A binder for this site must solve two chemical problems at once: covering the greasy leucine and phenylalanine side chains of a helical surface, and finding partners for the charged and polar groups on the strands and loops beside it. The target is a DUF1659 domain-containing protein from Ligilactobacillus, and the binder is an antibody Fv.

Target sequence: MNHEMWEKTSIVVQSTKEDGTERKRNFNNIAQETTDEQLVNFGNLVAQLTGEDTDQLLVKVTTAMN

Starting design: VH: QVQLVQSGAEVKKPGASVKVSCKASGYTFTSYLINWVRQATGQGLEWMGWILPRNGNTGYAQKFQGRVTMTRNTSISTAYMELSSLRSEDTAVYYCARDDPYSDSFPPAYWGQGTTVTVSS VL: QSVLTQPPSVSAAPGQKVTISCSGSSSKIGGPGVSWYQQLPGTAPKLLIYDDDERLSGIPDRFSGSKSGTSATLGITGLQTGDEADYYCGTYSFFPGFSIVFGGGTKLTVL

Predicted starting complex, target first:
Amino acid sequence: MNHEMWEKTSIVVQSTKEDGTERKRNFNNIAQETTDEQLVNFGNLVAQLTGEDTDQLLVKVTTAMN
Amino acid sequence: QVQLVQSGAEVKKPGASVKVSCKASGYTFTSYLINWVRQATGQGLEWMGWILPRNGNTGYAQKFQGRVTMTRNTSISTAYMELSSLRSEDTAVYYCARDDPYSDSFPPAYWGQGTTVTVSS
Amino acid sequence: QSVLTQPPSVSAAPGQKVTISCSGSSSKIGGPGVSWYQQLPGTAPKLLIYDDDERLSGIPDRFSGSKSGTSATLGITGLQTGDEADYYCGTYSFFPGFSIVFGGGTKLTVL
Repeated sequence: MNHEMWEKTSIVVQSTKEDGTERKRNFNNIAQETTDEQLVNFGNLVAQLTGEDTDQLLVKVTTAMN
Repeated sequence: QVQLVQSGAEVKKPGASVKVSCKASGYTFTSYLINWVRQATGQGLEWMGWILPRNGNTGYAQKFQGRVTMTRNTSISTAYMELSSLRSEDTAVYYCARDDPYSDSFPPAYWGQGTTVTVSS
Repeated sequence: QSVLTQPPSVSAAPGQKVTISCSGSSSKIGGPGVSWYQQLPGTAPKLLIYDDDERLSGIPDRFSGSKSGTSATLGITGLQTGDEADYYCGTYSFFPGFSIVFGGGTKLTVL
């Protein structure tokens, strides 16, 4: 039987600086049970804190297979 | 270099309001988050909220929601924190602090000298 | 709700090494990037370490940070009498909104 073991979740928030260049911010140690609503709220909050609209939010999940 | 210079000490009666100023120099004021943190005598640090000077966006700690207002005047590079309905437990040193541009976690990196607010009858 | 726990005091002799711990629960979103602050008597806090182990520019390398699980450690080697201060850990949370949480502080005495 396949047994998946969650190890970590990270989020990358992509935005555009005033000069038009890309910015990426990495947020590690995200809880396993983060909902889609929480992710949308997170992206909006980062936009509020930085004044840079969130262009893309990338969720990285690492799981071990036993 | 980065400097945050705060307004002078204040003595207030319960029920009054206080407005602390924080004048920034040595960097582009509109580009960096400003946090407000207070510290009662002999106590630890208590975060109050943030403001982004570029657009005036704010977020407040739940404890202060409804009593605190953070504003700024970008033409003079100054942030403000106003606390209303003062109580004796609001006696503290109030700090402004700018975040560090090399961190994605927005740590309060550069601190003002602090403003002592004393609330007494 | 999560309180960052620090020992109330630590002490060591000049030239020695000391460590200061900071423990608490994991953040649900935004992960706990741990910061460390020095507050010399009568002065504002000063950021030493951010993102667990990154030194702010101008901070000597005898200050170091590390993190394992829900515990973080500030290490200070080559202790000087000028290191006598209060030390705070701090972390951030994005849920329910952005906030910063500080530990209760640790008084370092250099004997």

Every structure and binding effect here is a computer prediction, not a measurement. Binder residues are labelled VH or VL and numbered sequentially along each chain; unlabelled residues belong to the target. Each step mutates the best design so far, called the reference.

Step 1 changes VH arginine 54 to tyrosine, in CDR-H2, and the computed effect on binding is negative. The arginine forms a salt bridge with Glu18 and a hydrogen bond to the Thr50 backbone. Tyrosine lacks the positive charge, a plausible cause, but the variant cannot be placed reliably on the target. The starting design remains the reference.

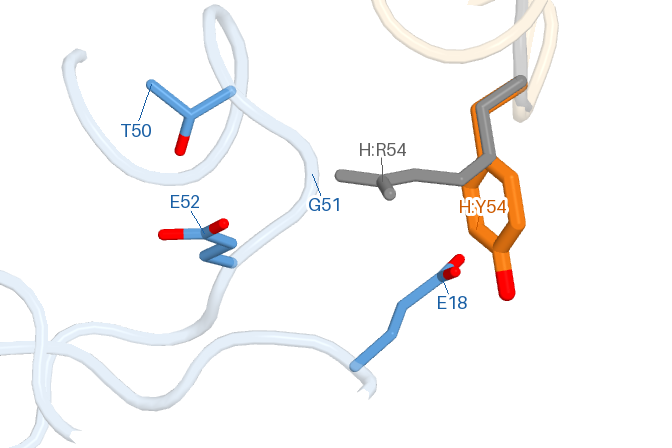
VH arginine 54 (gray) to tyrosine (orange), laid onto the earlier design's pose, with target Glu18, Thr50, Gly51 and Glu52 in blue. Here and below, any dashes link polar atoms that lie close in one sampled model; the discussion ignores those that don't recur across predictions.

Step 2 changes VL glycine 31 to alanine and VL phenylalanine 95 to histidine, after which predicted affinity is about level with the reference. In CDR-L1, the alanine turns a glancing contact into a backbone-to-backbone hydrogen bond with Asn29, but VL Lys28 loses its bond to Ala31 and VL Ile29 leaves Gln38. These changes may cancel. Neither residue at VL 95 holds a steady contact, and neither mutation is kept.

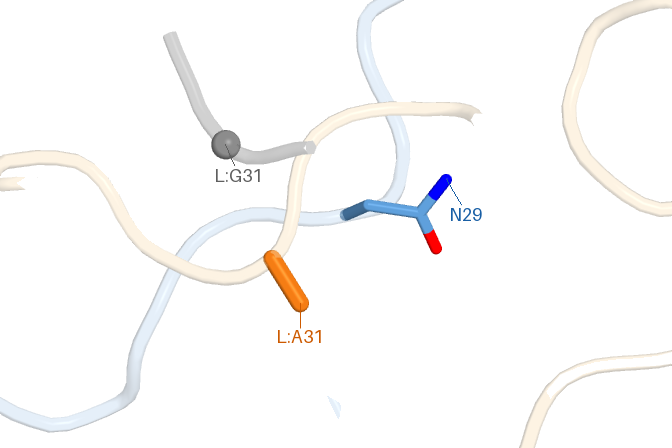
VL glycine 31 to alanine beside Asn29, with the old binder laid onto the new pose.

Step 3 changes VL glycine 30 to phenylalanine and VL glycine 31 to serine, giving what is predicted to be the stronger binder. Where glycine only grazes the target, the new ring rests against hydrophobic Ile30 and Phe42, while the serine backbone bonds to that of Asn29. Together these gains seem to outweigh VL Lys28 losing its Ala31 bond and VL Ile29 leaving Phe42. This variant becomes the reference.

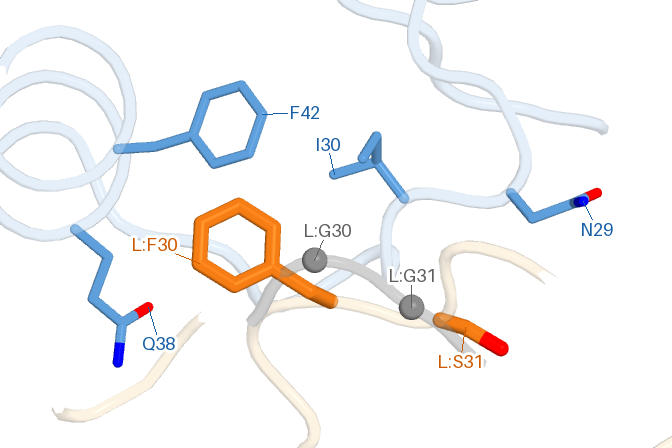
VL glycines 30 and 31 to phenylalanine and serine near Asn29, Ile30, Gln38 and Phe42, with the old binder laid onto the new pose.

Step 4 pairs VH aspartate 99 to glutamate with VL isoleucine 29 to proline, and computes as positive for binding. The proline trades packing against Gln38 for a main-chain hydrogen bond with Ala31. VH 99 has no steady contact either way, yet its loop, CDR-H3, now engages Arg23 through the VH Pro101 backbone and a VH Asp104 salt bridge. VH Phe106 releases Phe27, and VL Asp52 releases Asn29. Both mutations may act through loop shape, and both carry forward.

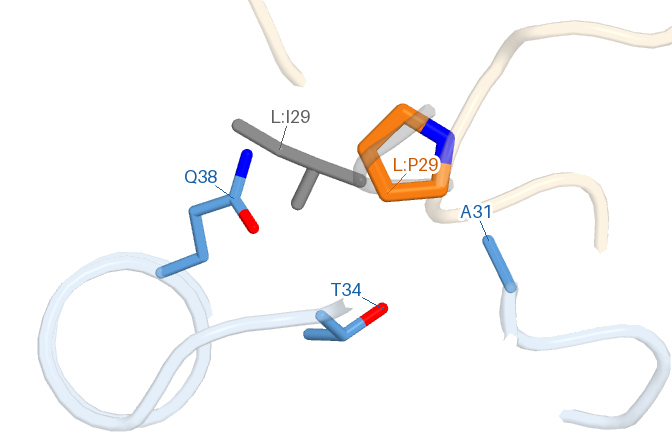
VL isoleucine 29 to proline, with Ala31, Thr34 and Gln38.

Step 5 changes VH phenylalanine 106 to tyrosine, and the binder is expected to lose affinity. The phenylalanine lies against Leu49 and Thr50, whereas the tyrosine finds no lasting contact. Although VH Tyr102 picks up Thr50, CDR-H3 loses its bonds to Arg23 and Asn26. The added hydroxyl probably fits poorly on this largely nonpolar patch, so phenylalanine stays.

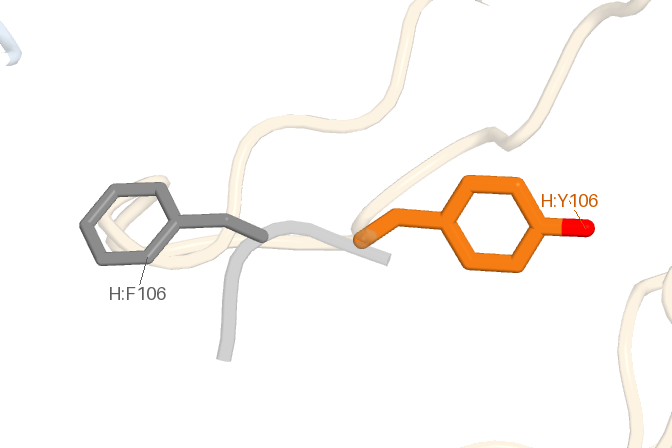
VH phenylalanine 106 to tyrosine, with the old binder laid onto the new pose and no target residue near enough to draw.

Step 6 changes VH aspartate 104 to glutamate and VL lysine 28 to asparagine; against the reference, this is modelled as the weaker binder. The aspartate pairs with Arg23, leans on Arg25 and bonds to the Asn26 backbone. Glutamate keeps that hydrogen bond but shifts onto Asn26 and Phe27, suggesting that reach matters as well as charge. VL 28 also loses its faint touch on Ala31. Both mutations are dropped.

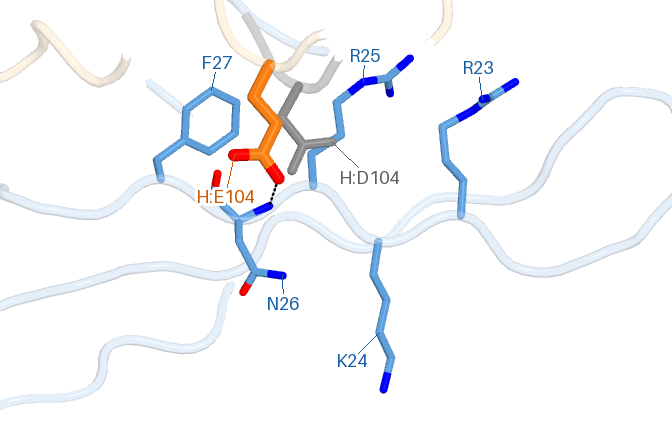
VH aspartate 104 to glutamate, beside the strand from Arg23 to Phe27.

Step 7 combines VH aspartate 104 to tryptophan with VL tyrosine 92 to isoleucine, and the computed effect is strongly negative. Tryptophan covers Asn26 and Phe27 without replacing the aspartate's polar bonds, while the isoleucine, in CDR-L3, gives up the tyrosine's contact with Phe27. VH Arg54 also loses its Thr50 bond, hinting at a wider disturbance. The reference stands.

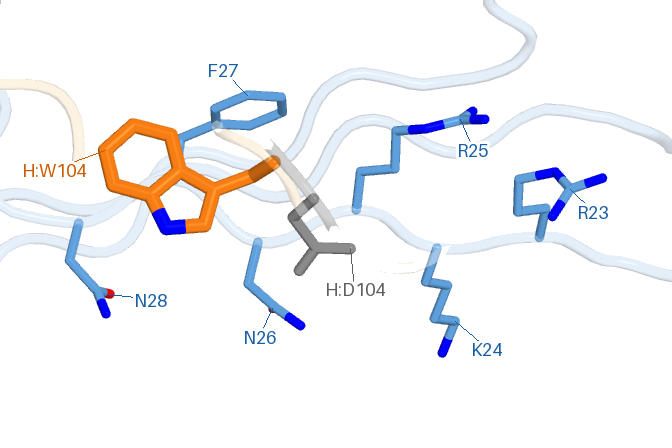
VH aspartate 104 to tryptophan, with Arg23 through Asn28.

Step 8 changes VH arginine 54 to proline and VL serine 31 to asparagine, after which predicted affinity falls sharply. No trustworthy pose emerges, so the cause is uncertain. The serine only brushes Asn28 and Asn29, but the arginine bonds to Glu18 and Thr50, and proline offers neither a charge nor a hydrogen-bond donor. The pair is discarded.

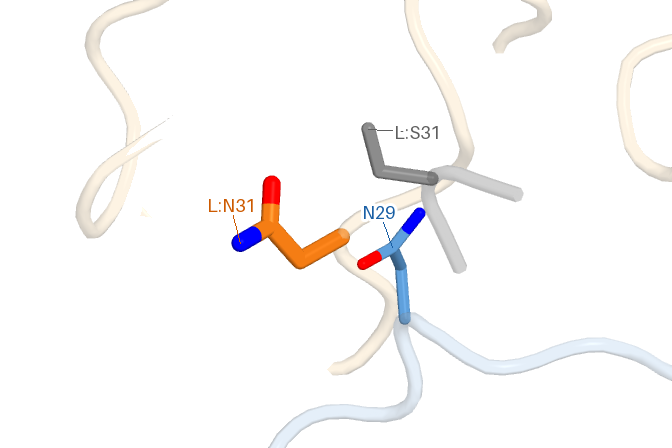
VL serine 31 to asparagine, with Asn29.

Step 9 changes VH proline 101 to glutamate and VL tyrosine 92 to methionine, and the variant is predicted to bind more strongly than the reference. The proline's backbone bond to Arg23 and the tyrosine's packing against Phe27 both fade to marginal contacts, and VL Phe30 leaves Thr34. The contacts do not explain this gain. Both mutations enter the reference.

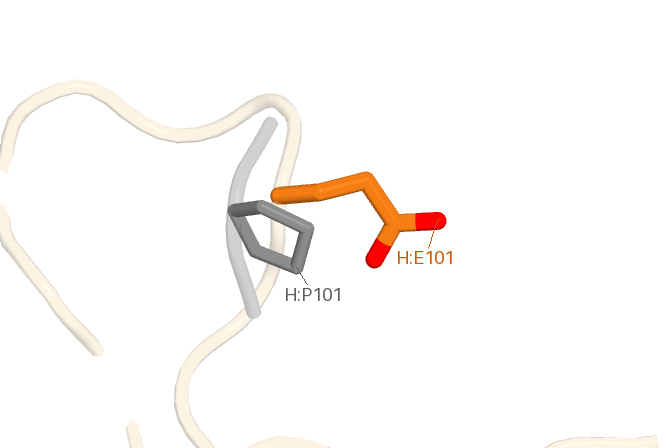
VH proline 101 to glutamate, with no target residue near enough to draw.

Step 10 changes VH serine 103 to valine and VH aspartate 104 to tyrosine, which computes as unfavorable for binding. The valine lacks the serine's backbone bond to Arg23, and the tyrosine lies along Lys24 and Arg25 without the aspartate's salt bridge or hydrogen bond. Packing seems a poor substitute for polar pairing here, and neither mutation is retained.

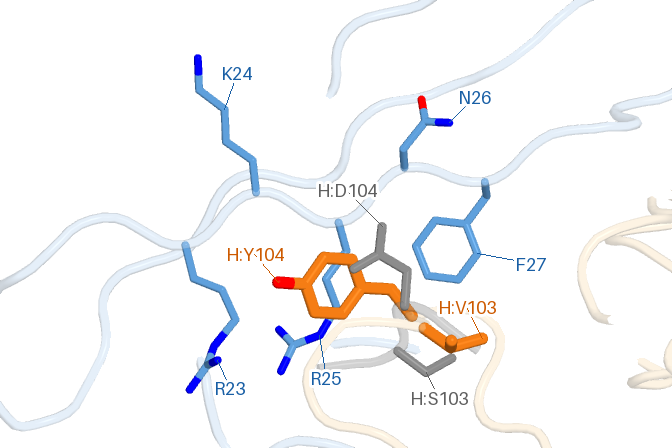
VH serine 103 to valine and VH aspartate 104 to tyrosine, with Arg23 through Phe27.

Step 11 changes VH phenylalanine 106 to aspartate and VL proline 29 to valine, and a large loss of affinity is expected. In the reference, the phenylalanine covers Leu49 and Thr50, while the proline makes backbone bonds to Ala31 and Thr34 and rests against Gln38. The variant has no dependable pose. A charge beside Leu49 is probably costly, though an altered CDR-L1 could contribute. The reference is unchanged.

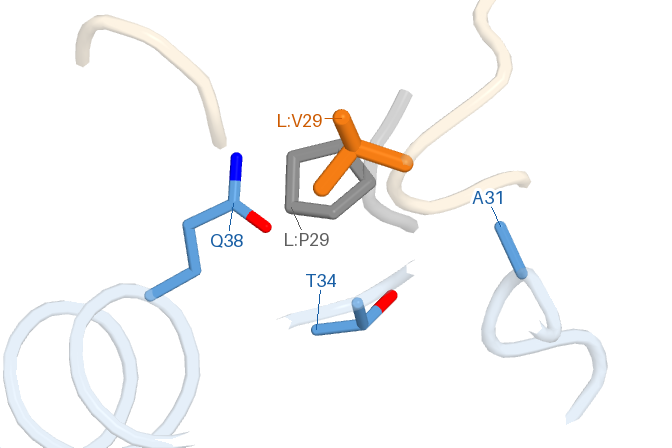
VL proline 29 to valine, with Ala31, Thr34 and Gln38.

Step 12 changes only VH leucine 52 to tyrosine, and this is modelled as a much weaker binder. The tyrosine keeps the leucine's contact with Thr50, adds Leu49 and hydrogen-bonds to Glu52, while VL Phe98 comes off Leu45. These contacts hardly account for so large a loss; perhaps the ring crowds the fit against the helix. Leucine stays.

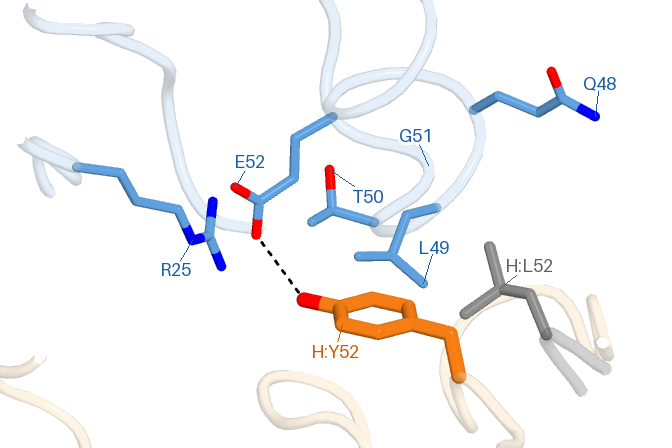
VH leucine 52 to tyrosine, with Arg25 and Gln48 through Glu52.

Step 13 changes VL serine 31 to asparagine alone, and computed binding is essentially flat. The position keeps part of its backbone bonding with Asn29, and VL Phe94 gains Phe27. Serine is retained. This tolerance points to VH Pro54 as the likelier culprit in step 8, although the reference has since changed.

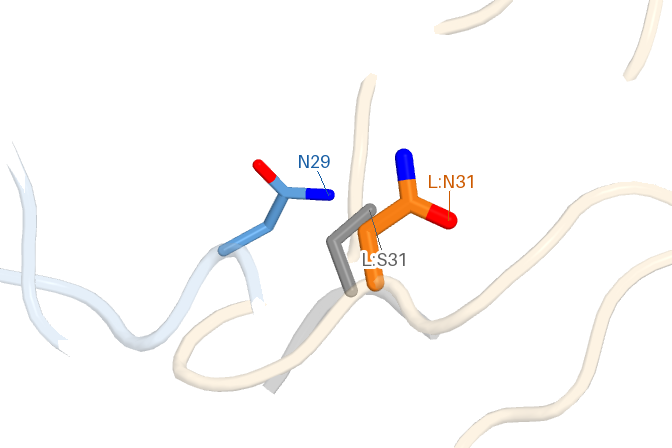
VL serine 31 to asparagine, next to Asn29.

Step 14 changes VH arginine 54 to lysine and VH phenylalanine 106 to methionine, leaving predicted affinity roughly on a par with the reference. Lysine reproduces the arginine's bonds to Glu18 and the Gly51 backbone, and methionine keeps Leu49, though not Thr50. VL Phe30 regains Thr34 as VH Asp104 loses its salt bridge. Preserving each position's chemical character seems sufficient, but the pair is not adopted.

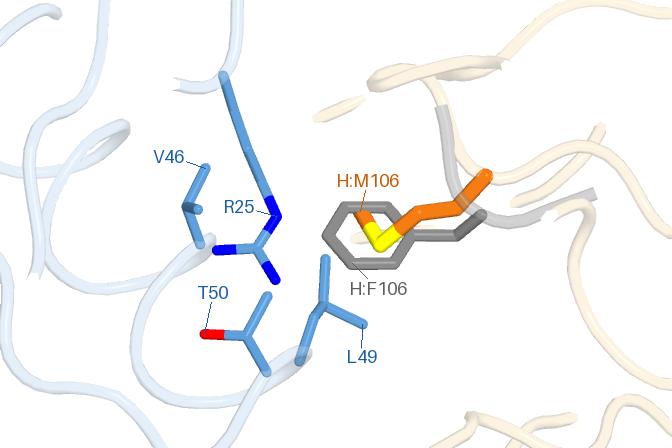
VH phenylalanine 106 to methionine, with Arg25, Val46, Leu49 and Thr50.

Step 15 changes VH aspartate 104 to glutamine, and the prediction is a weaker binder. The longer, neutral amide settles on Asn26 and Phe27, abandoning Arg23, Arg25 and the backbone hydrogen bond. This mutation isolates the position, and aspartate stays. Because step 14 loses the salt bridge at no net cost, aspartate's value probably lies in its combined contacts.

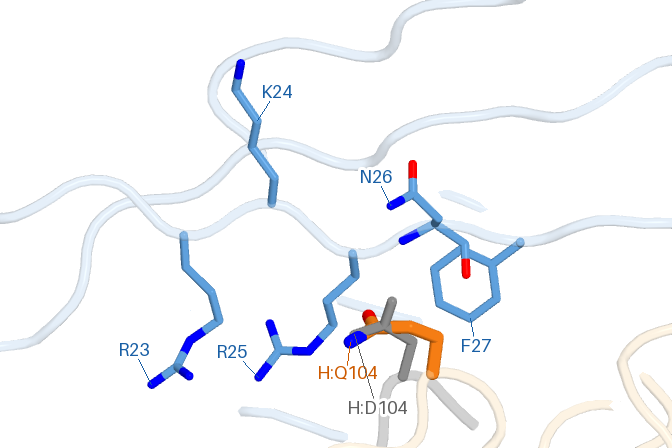
VH aspartate 104 to glutamine, with Arg23 through Phe27.

Step 16 changes VH leucine 52 to valine and VL serine 31 to glycine, with a negative computed effect on binding. The shorter valine touches Leu49 instead of Thr50, and glycine keeps only part of the backbone bonding to Asn29. A similar reduction is tolerated in step 13, so suspicion falls on the valine, though glycine's flexibility could matter. Neither is kept.

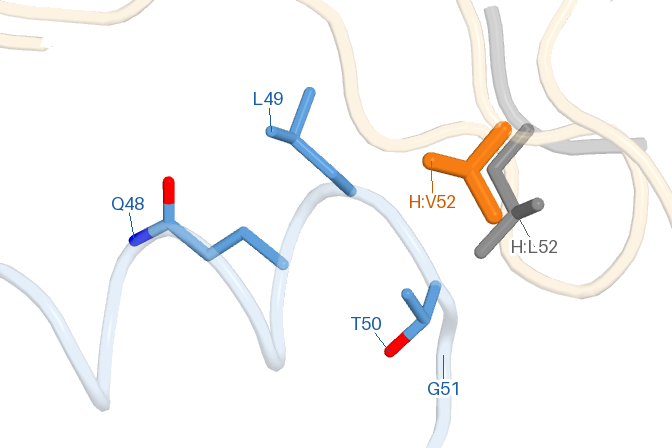
VH leucine 52 to valine, with Gln48 through Gly51.

Step 17 changes VH aspartate 104 to serine and VL lysine 28 to alanine, after which modelled affinity drops. Serine touches only Phe27, and alanine forfeits the lysine's salt bridge with Glu33. New salt bridges, from VH Glu99 to Arg25 and from VH Glu101 to Lys17, apparently fail to compensate. The reference holds.

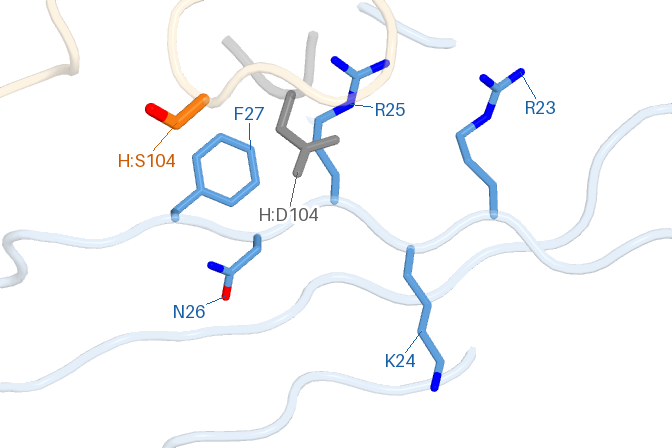
VH aspartate 104 to serine, with Arg23 through Phe27.

Step 18 changes VL proline 32 to glycine, and the variant is expected to be the stronger binder. Neither residue makes steady contact with the target. In CDR-L3, however, VL Phe94 gains Phe27 and VL Phe95 gains Ile30 and Thr34, while VH Asp104 loses some packing against Asn26. A more flexible CDR-L1 may let the neighboring rings settle. The mutation is kept.

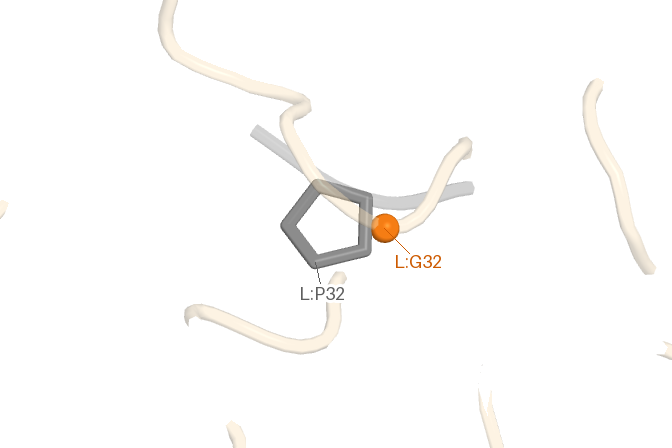
VL proline 32 to glycine, with no target residue near enough to draw.

That variant is the best design overall, with a confidently modelled interface and far better predicted binding than the start. It carries VH Glu99 and Glu101, together with VL Pro29, Phe30, Ser31, Gly32 and Met92.

Final design: VH: QVQLVQSGAEVKKPGASVKVSCKASGYTFTSYLINWVRQATGQGLEWMGWILPRNGNTGYAQKFQGRVTMTRNTSISTAYMELSSLRSEDTAVYYCAREDEYSDSFPPAYWGQGTTVTVSS VL: QSVLTQPPSVSAAPGQKVTISCSGSSSKPFSGGVSWYQQLPGTAPKLLIYDDDERLSGIPDRFSGSKSGTSATLGITGLQTGDEADYYCGTMSFFPGFSIVFGGGTKLTVL

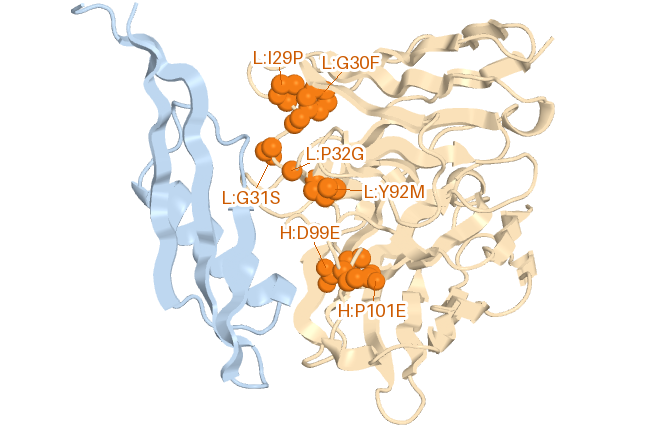
The whole final complex, with the target pale blue, the binder pale orange and side chains that differ from the start as orange spheres.

The predictions favor a hydrophobic cover for the helix, with polar anchors around it. VH Leu33, Trp50, Leu52 and Phe106 surround target Leu49, while VL Phe94, Phe95 and Phe98 spread over a surface that includes target Phe42 and Leu45. Among the anchors, VH 54 is best left positively charged to meet Glu18, VH Asn57 bonds to the Gln48 backbone, and VH 104 prefers a short acidic side chain facing Arg23, Arg25 and Asn26. CDR-L1 does best with VL Pro29, Phe30, Ser31 and Gly32, perhaps as much for loop shape as for direct contact, although only the glycine's benefit is shown in isolation.

Size and polarity both matter against the helix: leucine is preferred at VH 52, and phenylalanine or possibly methionine at VH 106. The predictions argue against a bulky ring at VH 52, a hydroxyl or negative charge at VH 106, removing the charge at VH 54, and replacing the aspartate at VH 104.